Designing a minibinder for a predicted nucleotidyltransferase from Fretibacterium

The starting design is a helical, 94-residue minibinder that rests mainly its first two helices against the target, a predicted nucleotidyltransferase from Fretibacterium. None of these binders was made or tested, so all structures and binding effects are computed.

Target sequence: MLPSITLESEQGQLTKEHIAALIQPVAKKYGIKAVWIFGSRARGDHRPDSDVDLLIRLDGETVNGFAIGGIYNDLNKAIPNIDVDMIEESALEDRLKNLSRSHVNFKKNVLRERVLLYAEN

Starting binder: QELKEIFENAAGYLKYMAKKKNEYSYSDFLKEFGKIFLDDEEYEEVAEKAEEAKDFESLLEILKELLKELKSEKAREFAEFLIEAIEKLIKENQ

Backbone model:
């Protein structure tokens, strides 16, 4: 029995444990290597309607065929009525807008605050 | 089967792009389309034009132009699907 987002409208009772349970079937379906939560829900200062900020690690073969789109679709279905803000791990490293002070700080904060929700195996 | 999943995943990718508003991802989208459906010659041309995709409107223009020259029936069907999906996204986000 997985919790419903409707129950979560009761004062933001969506916990990291509930989110982990909801996303687990999606992670298994796509062979996702790891999922972390970050942002306000990881820090504990979120509002009931705050986004669910997820960092995902993929195998390089998983990103073929628009797999990111399928993952995004299924994560949003798994956590209804709350927006999922998803980042793939390579996007933190890629493009090397890393000379931007704001991006470097964002990456640093994500890596510091992230909490593991799922790991393959 | 597999083709249906590719269509659904592509639609999800478009929605993800709309949320992130990242100019860079429009180029990646076209390159992924090209990797799946185009021969090497067609791909080289699309990869060059991909750098011009900066928003949904320019992506739509590129796809409409590409549709006129696509060789594969599967590629044409997919491009038509994408055009319709993007047009819907543009209207919904006005």
């Amino acid at each position: 029995m997985l919790p419903s987002i409707t129950l979560e409208s009761e004062q933001g009772q969506l916990t990291k444990e509930h989110i982990a349970a909801l996303i687990q079937p999606v992670a298994k379906k796509y062979g996702i290597k790891a999922v972390w939560i970050f942002g306000s829900r990881a820090r504990g200062d979120h509002r009931p309607d705050s986004d669910v900020d997820l960092l995902i690690r993929l195998d390089g073969e998983t990103v073929n065929g628009f797999a990111i789109g399928g993952i995004y679709n299924d994560l949003n279905k798994a956590i209804p009525n709350i927006d999922v803000d998803m980042i793939e791990e390579s996007a933190l490293e890629d493009r090397l807008k890393n000379l931007s002070r704001s991006h470097v700080n964002f990456k640093k904060n994500v890596l510091r605050e992230r909490v593991l929700l799922y790991a393959e195996n | 089967q597999e083709l249906k999943e590719i269509f659904e995943n592509a639609a999800g990718y478009l929605k993800y792009m709309a949320k992130k508003k990242n100019e860079y991802s429009y180029s990646d989208f076209l390159k992924e389309f090209g990797k799946i459906f185009l021969d090497d010659e067609e791909y080289e041309e699309v990869a060059e034009k991909a750098e011009e995709a900066k928003d949904f409107e320019s992506l739509l223009e590129i796809l409409k132009e590409l549709l006129k020259e696509l060789k594969s029936e599967k590629a044409r069907e997919f491009a038509e699907f994408l055009i319709e999906a993007i047009e819907k996204l543009i209207k919904e986000n006005q």

Binder residues I6, N9, A10 and Y13 (helix 1), F29, E32 and I36 (helix 2) and F78 (helix 5) surround target F66. Farther along helix 1, K15, Y16 and K19 meet target Y72, and K20 forms a salt bridge with target D85. All changes are in the binder, each mutant being built on the best design so far.

1. Q: In helix 1, F7 has no lasting target contact, Y13 touches target F66, and K15 touches target Y72. What does F7K/Y13M/K15F do?

A: Predicted affinity is lower. M13 lies against target I68 and G69, and F15 still meets target Y72, but binder E8 and K20 lose their hydrogen bonds to the target backbone. Those losses may explain the drop, though no single change can be blamed.

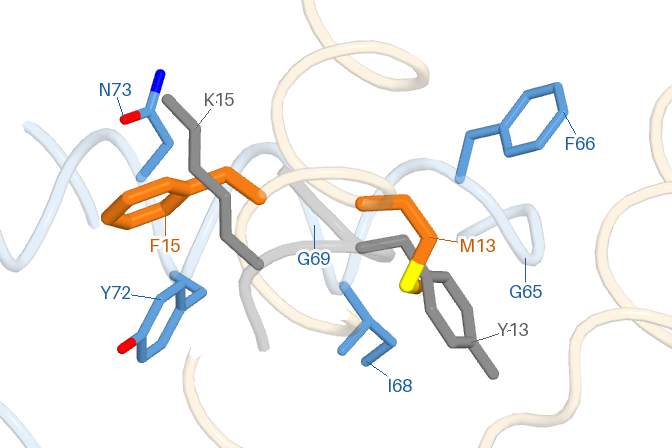
Y13M and K15F near target F66, I68, G69 and Y72, with old side chains gray, new ones orange and target residues blue. Dashes in these pictures mark polar contacts in a single prediction; a bond that most other predictions lack is treated as absent in the text.

2. Q: E8 in helix 1 makes a backbone hydrogen bond to target N73, D28 in helix 2 has no stable contact, and F78 touches target F66. How does E8Y/D28E/F78Y fare?

A: This mutant is predicted to bind more weakly. Y8 keeps the backbone bond, leans on target G70, N73 and D74, and hydrogen-bonds to D74. Y78 still meets target F66, where its hydroxyl may suit the nonpolar surroundings poorly.

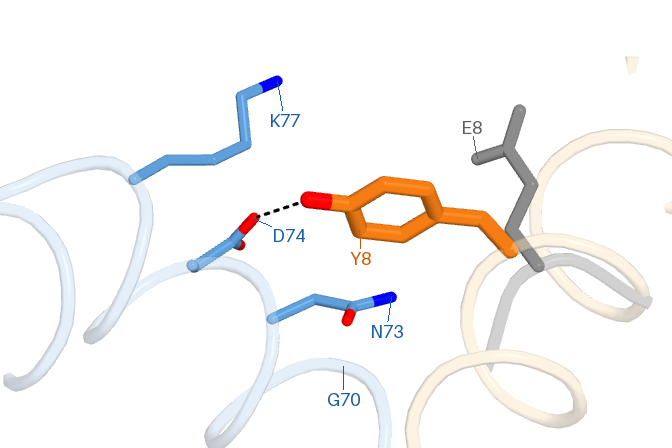
E8Y beside target G70, N73 and D74.

3. Q: K19 rests on target Y72 and D85, while E32 touches target F66 and hydrogen-bonds to the backbone of target G65. What follows from K19E/E32Y?

A: Predicted affinity is about the same, and the changes are not kept. E19 only grazes target Y72, while Y32 covers target G65 and F66 without the hydrogen bond. The added ring may offset the lost contacts.

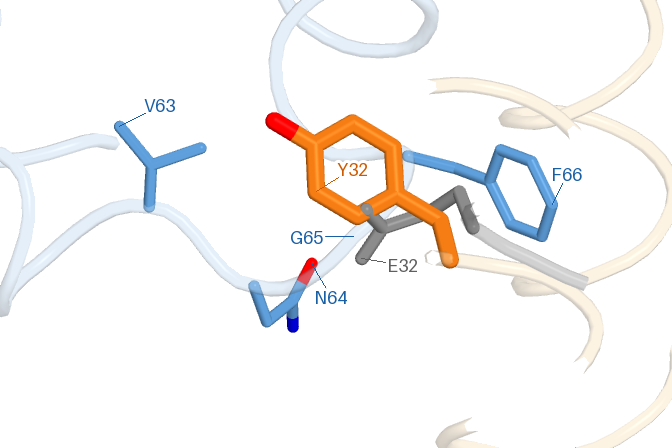
E32Y beside target G65 and F66.

4. Q: In helix 2, F29 and E32 contact target F66, F33 grazes it, and E32 also bonds to target G65. What about F29W/E32L/F33M?

A: It is a far poorer predicted binder. It cannot be reliably placed on the target, so its contacts are unknown. Reshaping several neighbors together may disrupt the pocket for target F66.

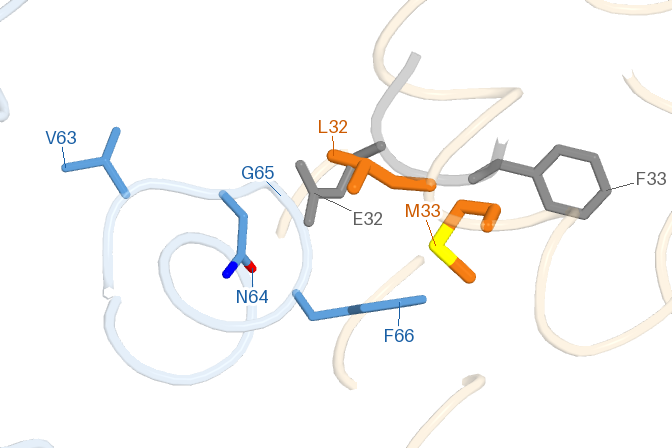
E32L and F33M with target G65 and F66.

5. Q: Y16 touches target I68, Y72 and M86 and hydrogen-bonds to the M86 backbone. E8 bonds to target N73, and E32 to target G65. How does E8Y/Y16F/E32Q compare?

A: It is expected to bind about as well, so the starting design stays. F16 and Q32 remain against the target without those hydrogen bonds, while Y8 adds bonds to target D74 and K77. Gains and losses may cancel.

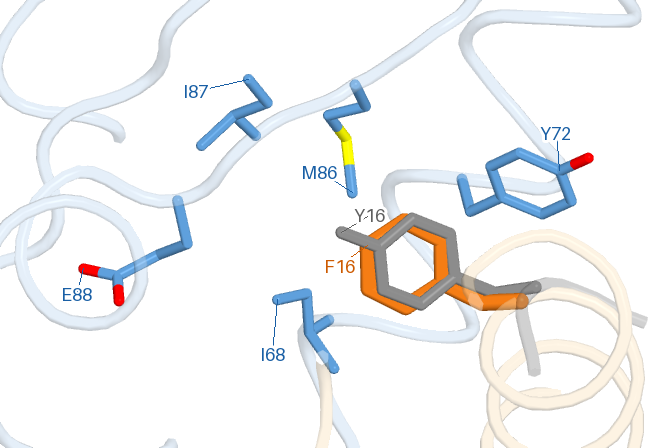
Y16F among target I68, Y72 and M86.

6. Q: E2, in a loop, has no lasting target contact, and I36 lies against target F66. What does E2S/I36Q do?

A: The mutant is predicted to bind more tightly and becomes the best design so far. S2 stays clear of the target and Q36 still touches target F66, so their contacts do not explain the gain.

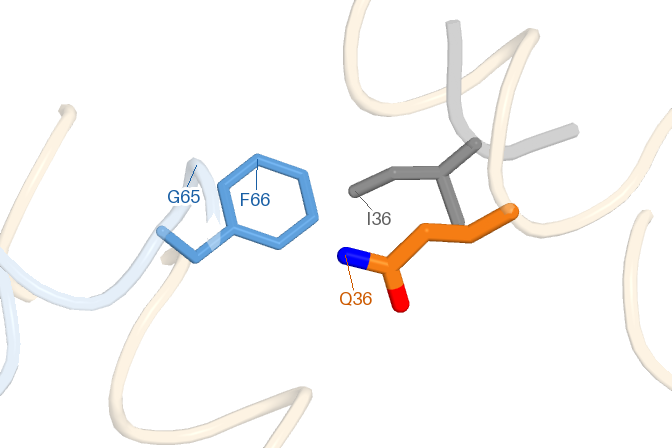
I36Q beside target G65 and F66.

7. Q: E5 in helix 1 brushes target K29, and binder F29 touches target F66. How does E5K/F29Y fare?

A: It is expected to be a weaker binder. Both positions keep their contacts, but binder Y13 loses one it had with target I68. The new hydroxyl may disturb the fit around target F66.

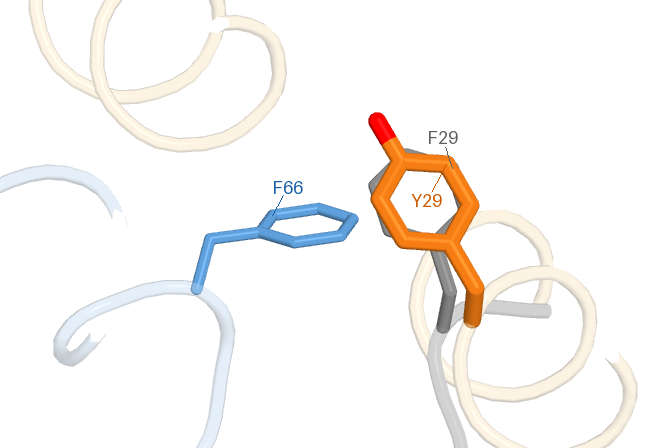
F29Y next to target F66.

8. Q: Y13 rests on target F66 and I68, and F33 only skims F66. What happens with Y13F/F33Y?

A: Predicted affinity falls. F13 meets target G65 and I68 but leaves F66, which Y33 still only skims. Binder E32 shifts from target G65 to N64, suggesting a less snug pocket.

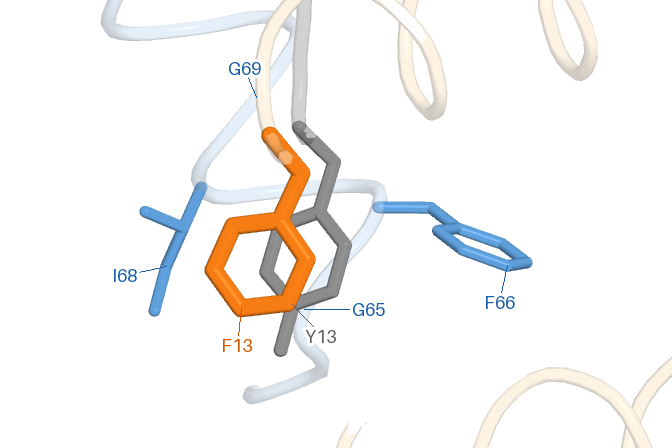
Y13F near target G65, F66 and I68.

9. Q: S2 has no stable target contact, while Y13 touches target F66 and I68. How does S2K/Y13F compare?

A: This is a poorer predicted binder. K2 gains no contact and F13 keeps both, leaving no clear explanation. Y13F is shared with the previous mutant, which casts suspicion on it without isolating it.

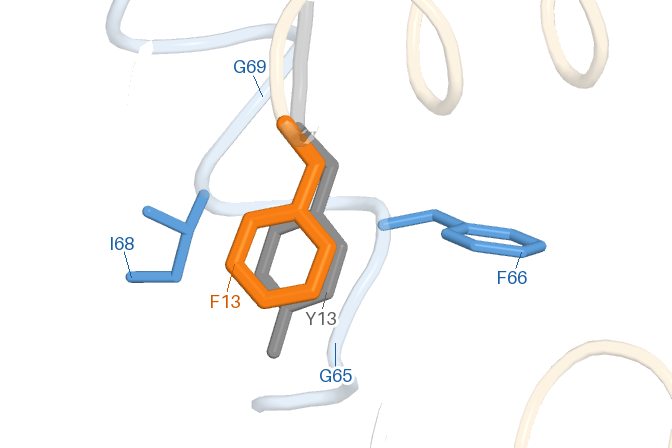
Y13F with target F66, I68 and G69.

10. Q: A10 and F78 both touch target F66, from helices 1 and 5. What does A10Y/F78V do?

A: Predicted affinity is much lower. Y10 touches target F66, but V78 does not, and binder F29 and E32 lose it too. Y13 trades target I68 for G65. A bulky residue at 10 may crowd the pocket, while valine may be too short to line it.

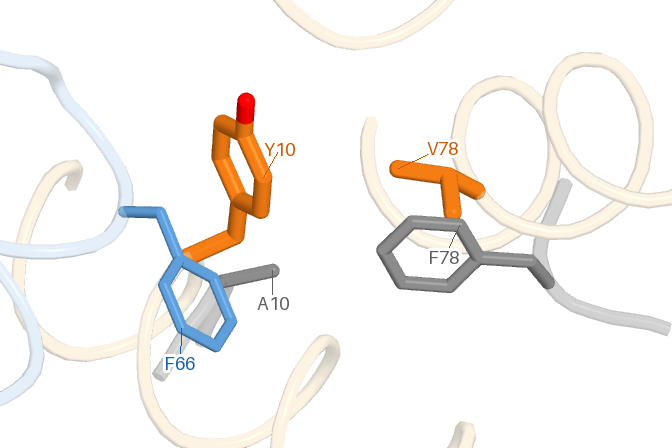
A10Y and F78V around target F66.

11. Q: Neither S2 in its loop nor K35 in helix 2 has a lasting target contact. What follows from S2K/K35E?

A: The mutant is predicted to bind more weakly. Neither new residue engages the target, yet binder K20 loses its hydrogen bond to the target M86 backbone. Any effect is presumably indirect.

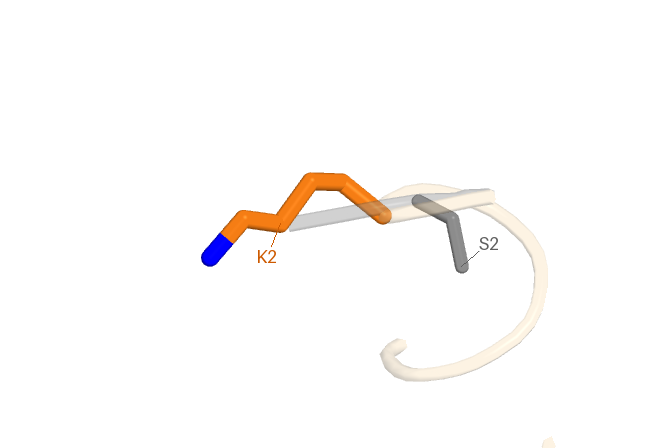
S2K, with no target residue near enough to draw.

12. Q: E5 brushes target K29, G12 in helix 1 skims target G69, Y72 and N73, and F78 touches target F66. What about E5A/G12E/F78V?

A: It is expected to be a far weaker binder, and no dependable bound arrangement emerges. Glutamate may not fit where glycine allowed a close approach. F78V, also present in mutant 10, may contribute.

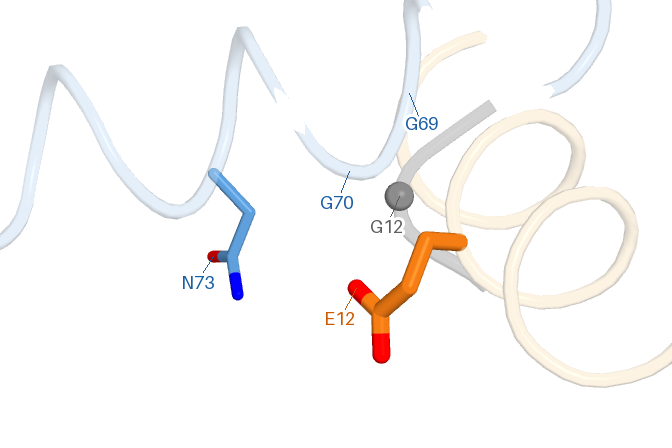
G12E facing target G69, G70 and N73.

13. Q: E32 now rests on target G65 and F66, and F33 grazes F66. How does E32A/F33Y fare?

A: Predicted affinity drops sharply. A32 retains only target G65. Y33 presses on target G65 and F66 and hydrogen-bonds to their backbone, but binder A10, F29 and F78 all lose F66. The new bonds seem to come at the cost of enclosing that ring.

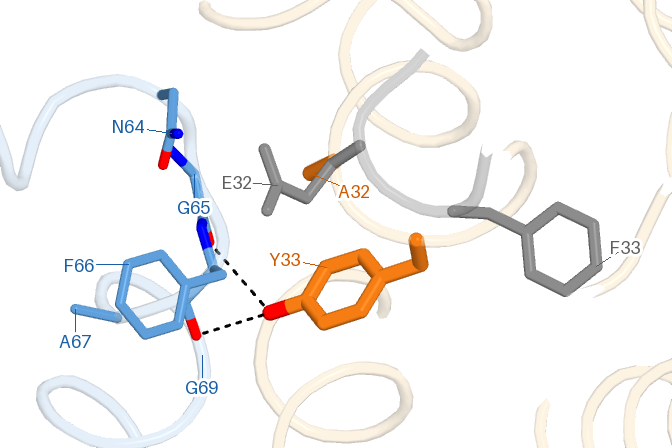
E32A and F33Y beside target G65 and F66.

14. Q: Y13 touches target F66 and I68, while K20 pairs with target D85 and bonds to the target M86 backbone. What does Y13M/K20Q do?

A: Predicted affinity is higher, and both changes are carried forward. M13 spans target F66, I68 and G69, while Q20 loses the salt bridge and only brushes target M86. Flexible, nonpolar methionine may fit this patch well, although mutant 1 shows that it does not guarantee a gain.

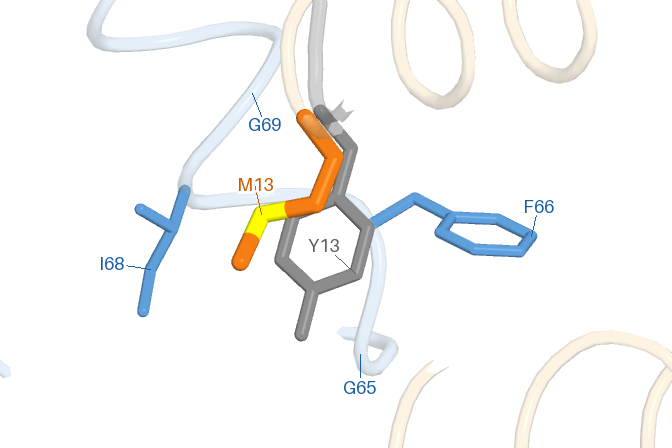
Y13M against target F66, I68 and G69.

15. Q: N22 in a loop and F37 in helix 2 lack stable target contacts, and Y24 in helix 2 grazes target G65. How does N22D/Y24K/F37M compare?

A: It is a better predicted binder and becomes the best design so far. None of the new residues holds the target, but binder Y16 gains a hydrogen bond to the target E88 backbone. The helices may have settled differently.

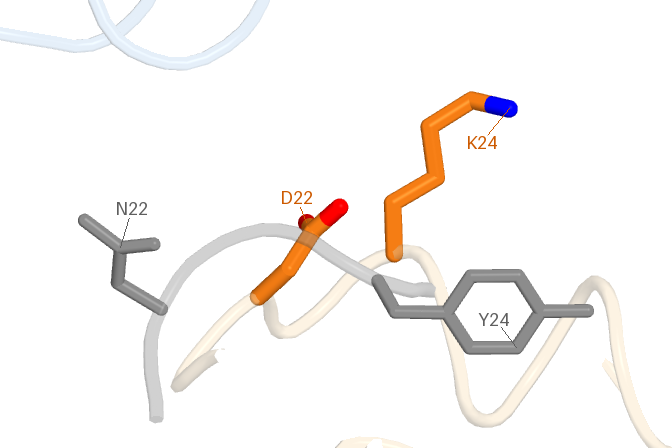
Y24K and N22D, with the old binder laid onto the new pose and no target residue near enough to draw.

16. Q: N9 lies against target F66 and G70, and F33 skims F66. What happens with N9Q/F33I?

A: Weaker binding is predicted. Both positions keep their contacts, binder Y16 switches its hydrogen bond from target E88 to M86, and binder E32 gains one to target G65. These shifts do not clearly explain the loss.

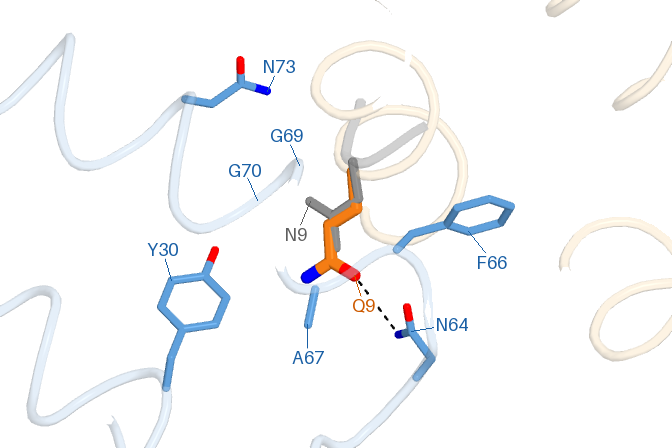
N9Q near target F66 and G70.

The best design overall is mutant 15, which carries E2S/Y13M/K20Q/N22D/Y24K/I36Q/F37M. It is predicted to bind far more tightly than the start, with a confidently modelled interface.

Final binder: QSLKEIFENAAGMLKYMAKQKDEKSYSDFLKEFGKQMLDDEEYEEVAEKAEEAKDFESLLEILKELLKELKSEKAREFAEFLIEAIEKLIKENQ

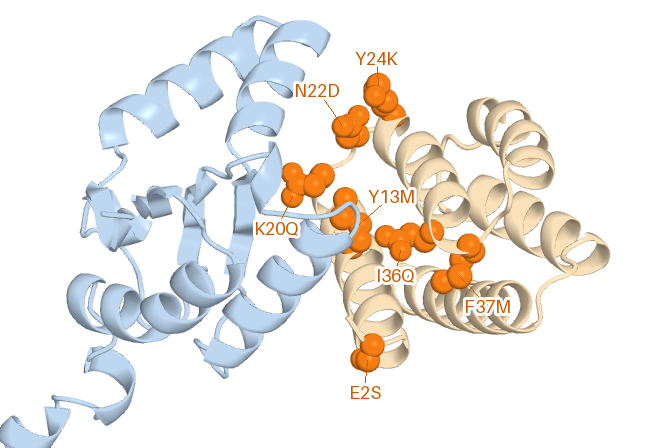
The final complex, with the target pale blue, the binder pale orange and side chains that differ from the start as orange spheres.

The predictions favor a binder that encloses target F66, with small A10, aromatic F29 and F78, and flexible M13, joined by polar N9, E32 and Q36. Helix 1 supplies a second patch, where aromatic Y16 meets target I68, Y72 and M86, and the long side chains of K15 and K19 rest on target Y72. Binder E8, Y16 and Q20 add hydrogen bonds to target N73, E88 and M86, respectively. The salt bridge to target D85 appears dispensable.

The predictions disfavor mutants with bulk at binder positions 10 or 12, valine at 78, or replacements for F29 or F33, although these changes always came with others. Above all, they favor keeping target F66 enclosed over adding hydrogen bonds that pull it from its pocket.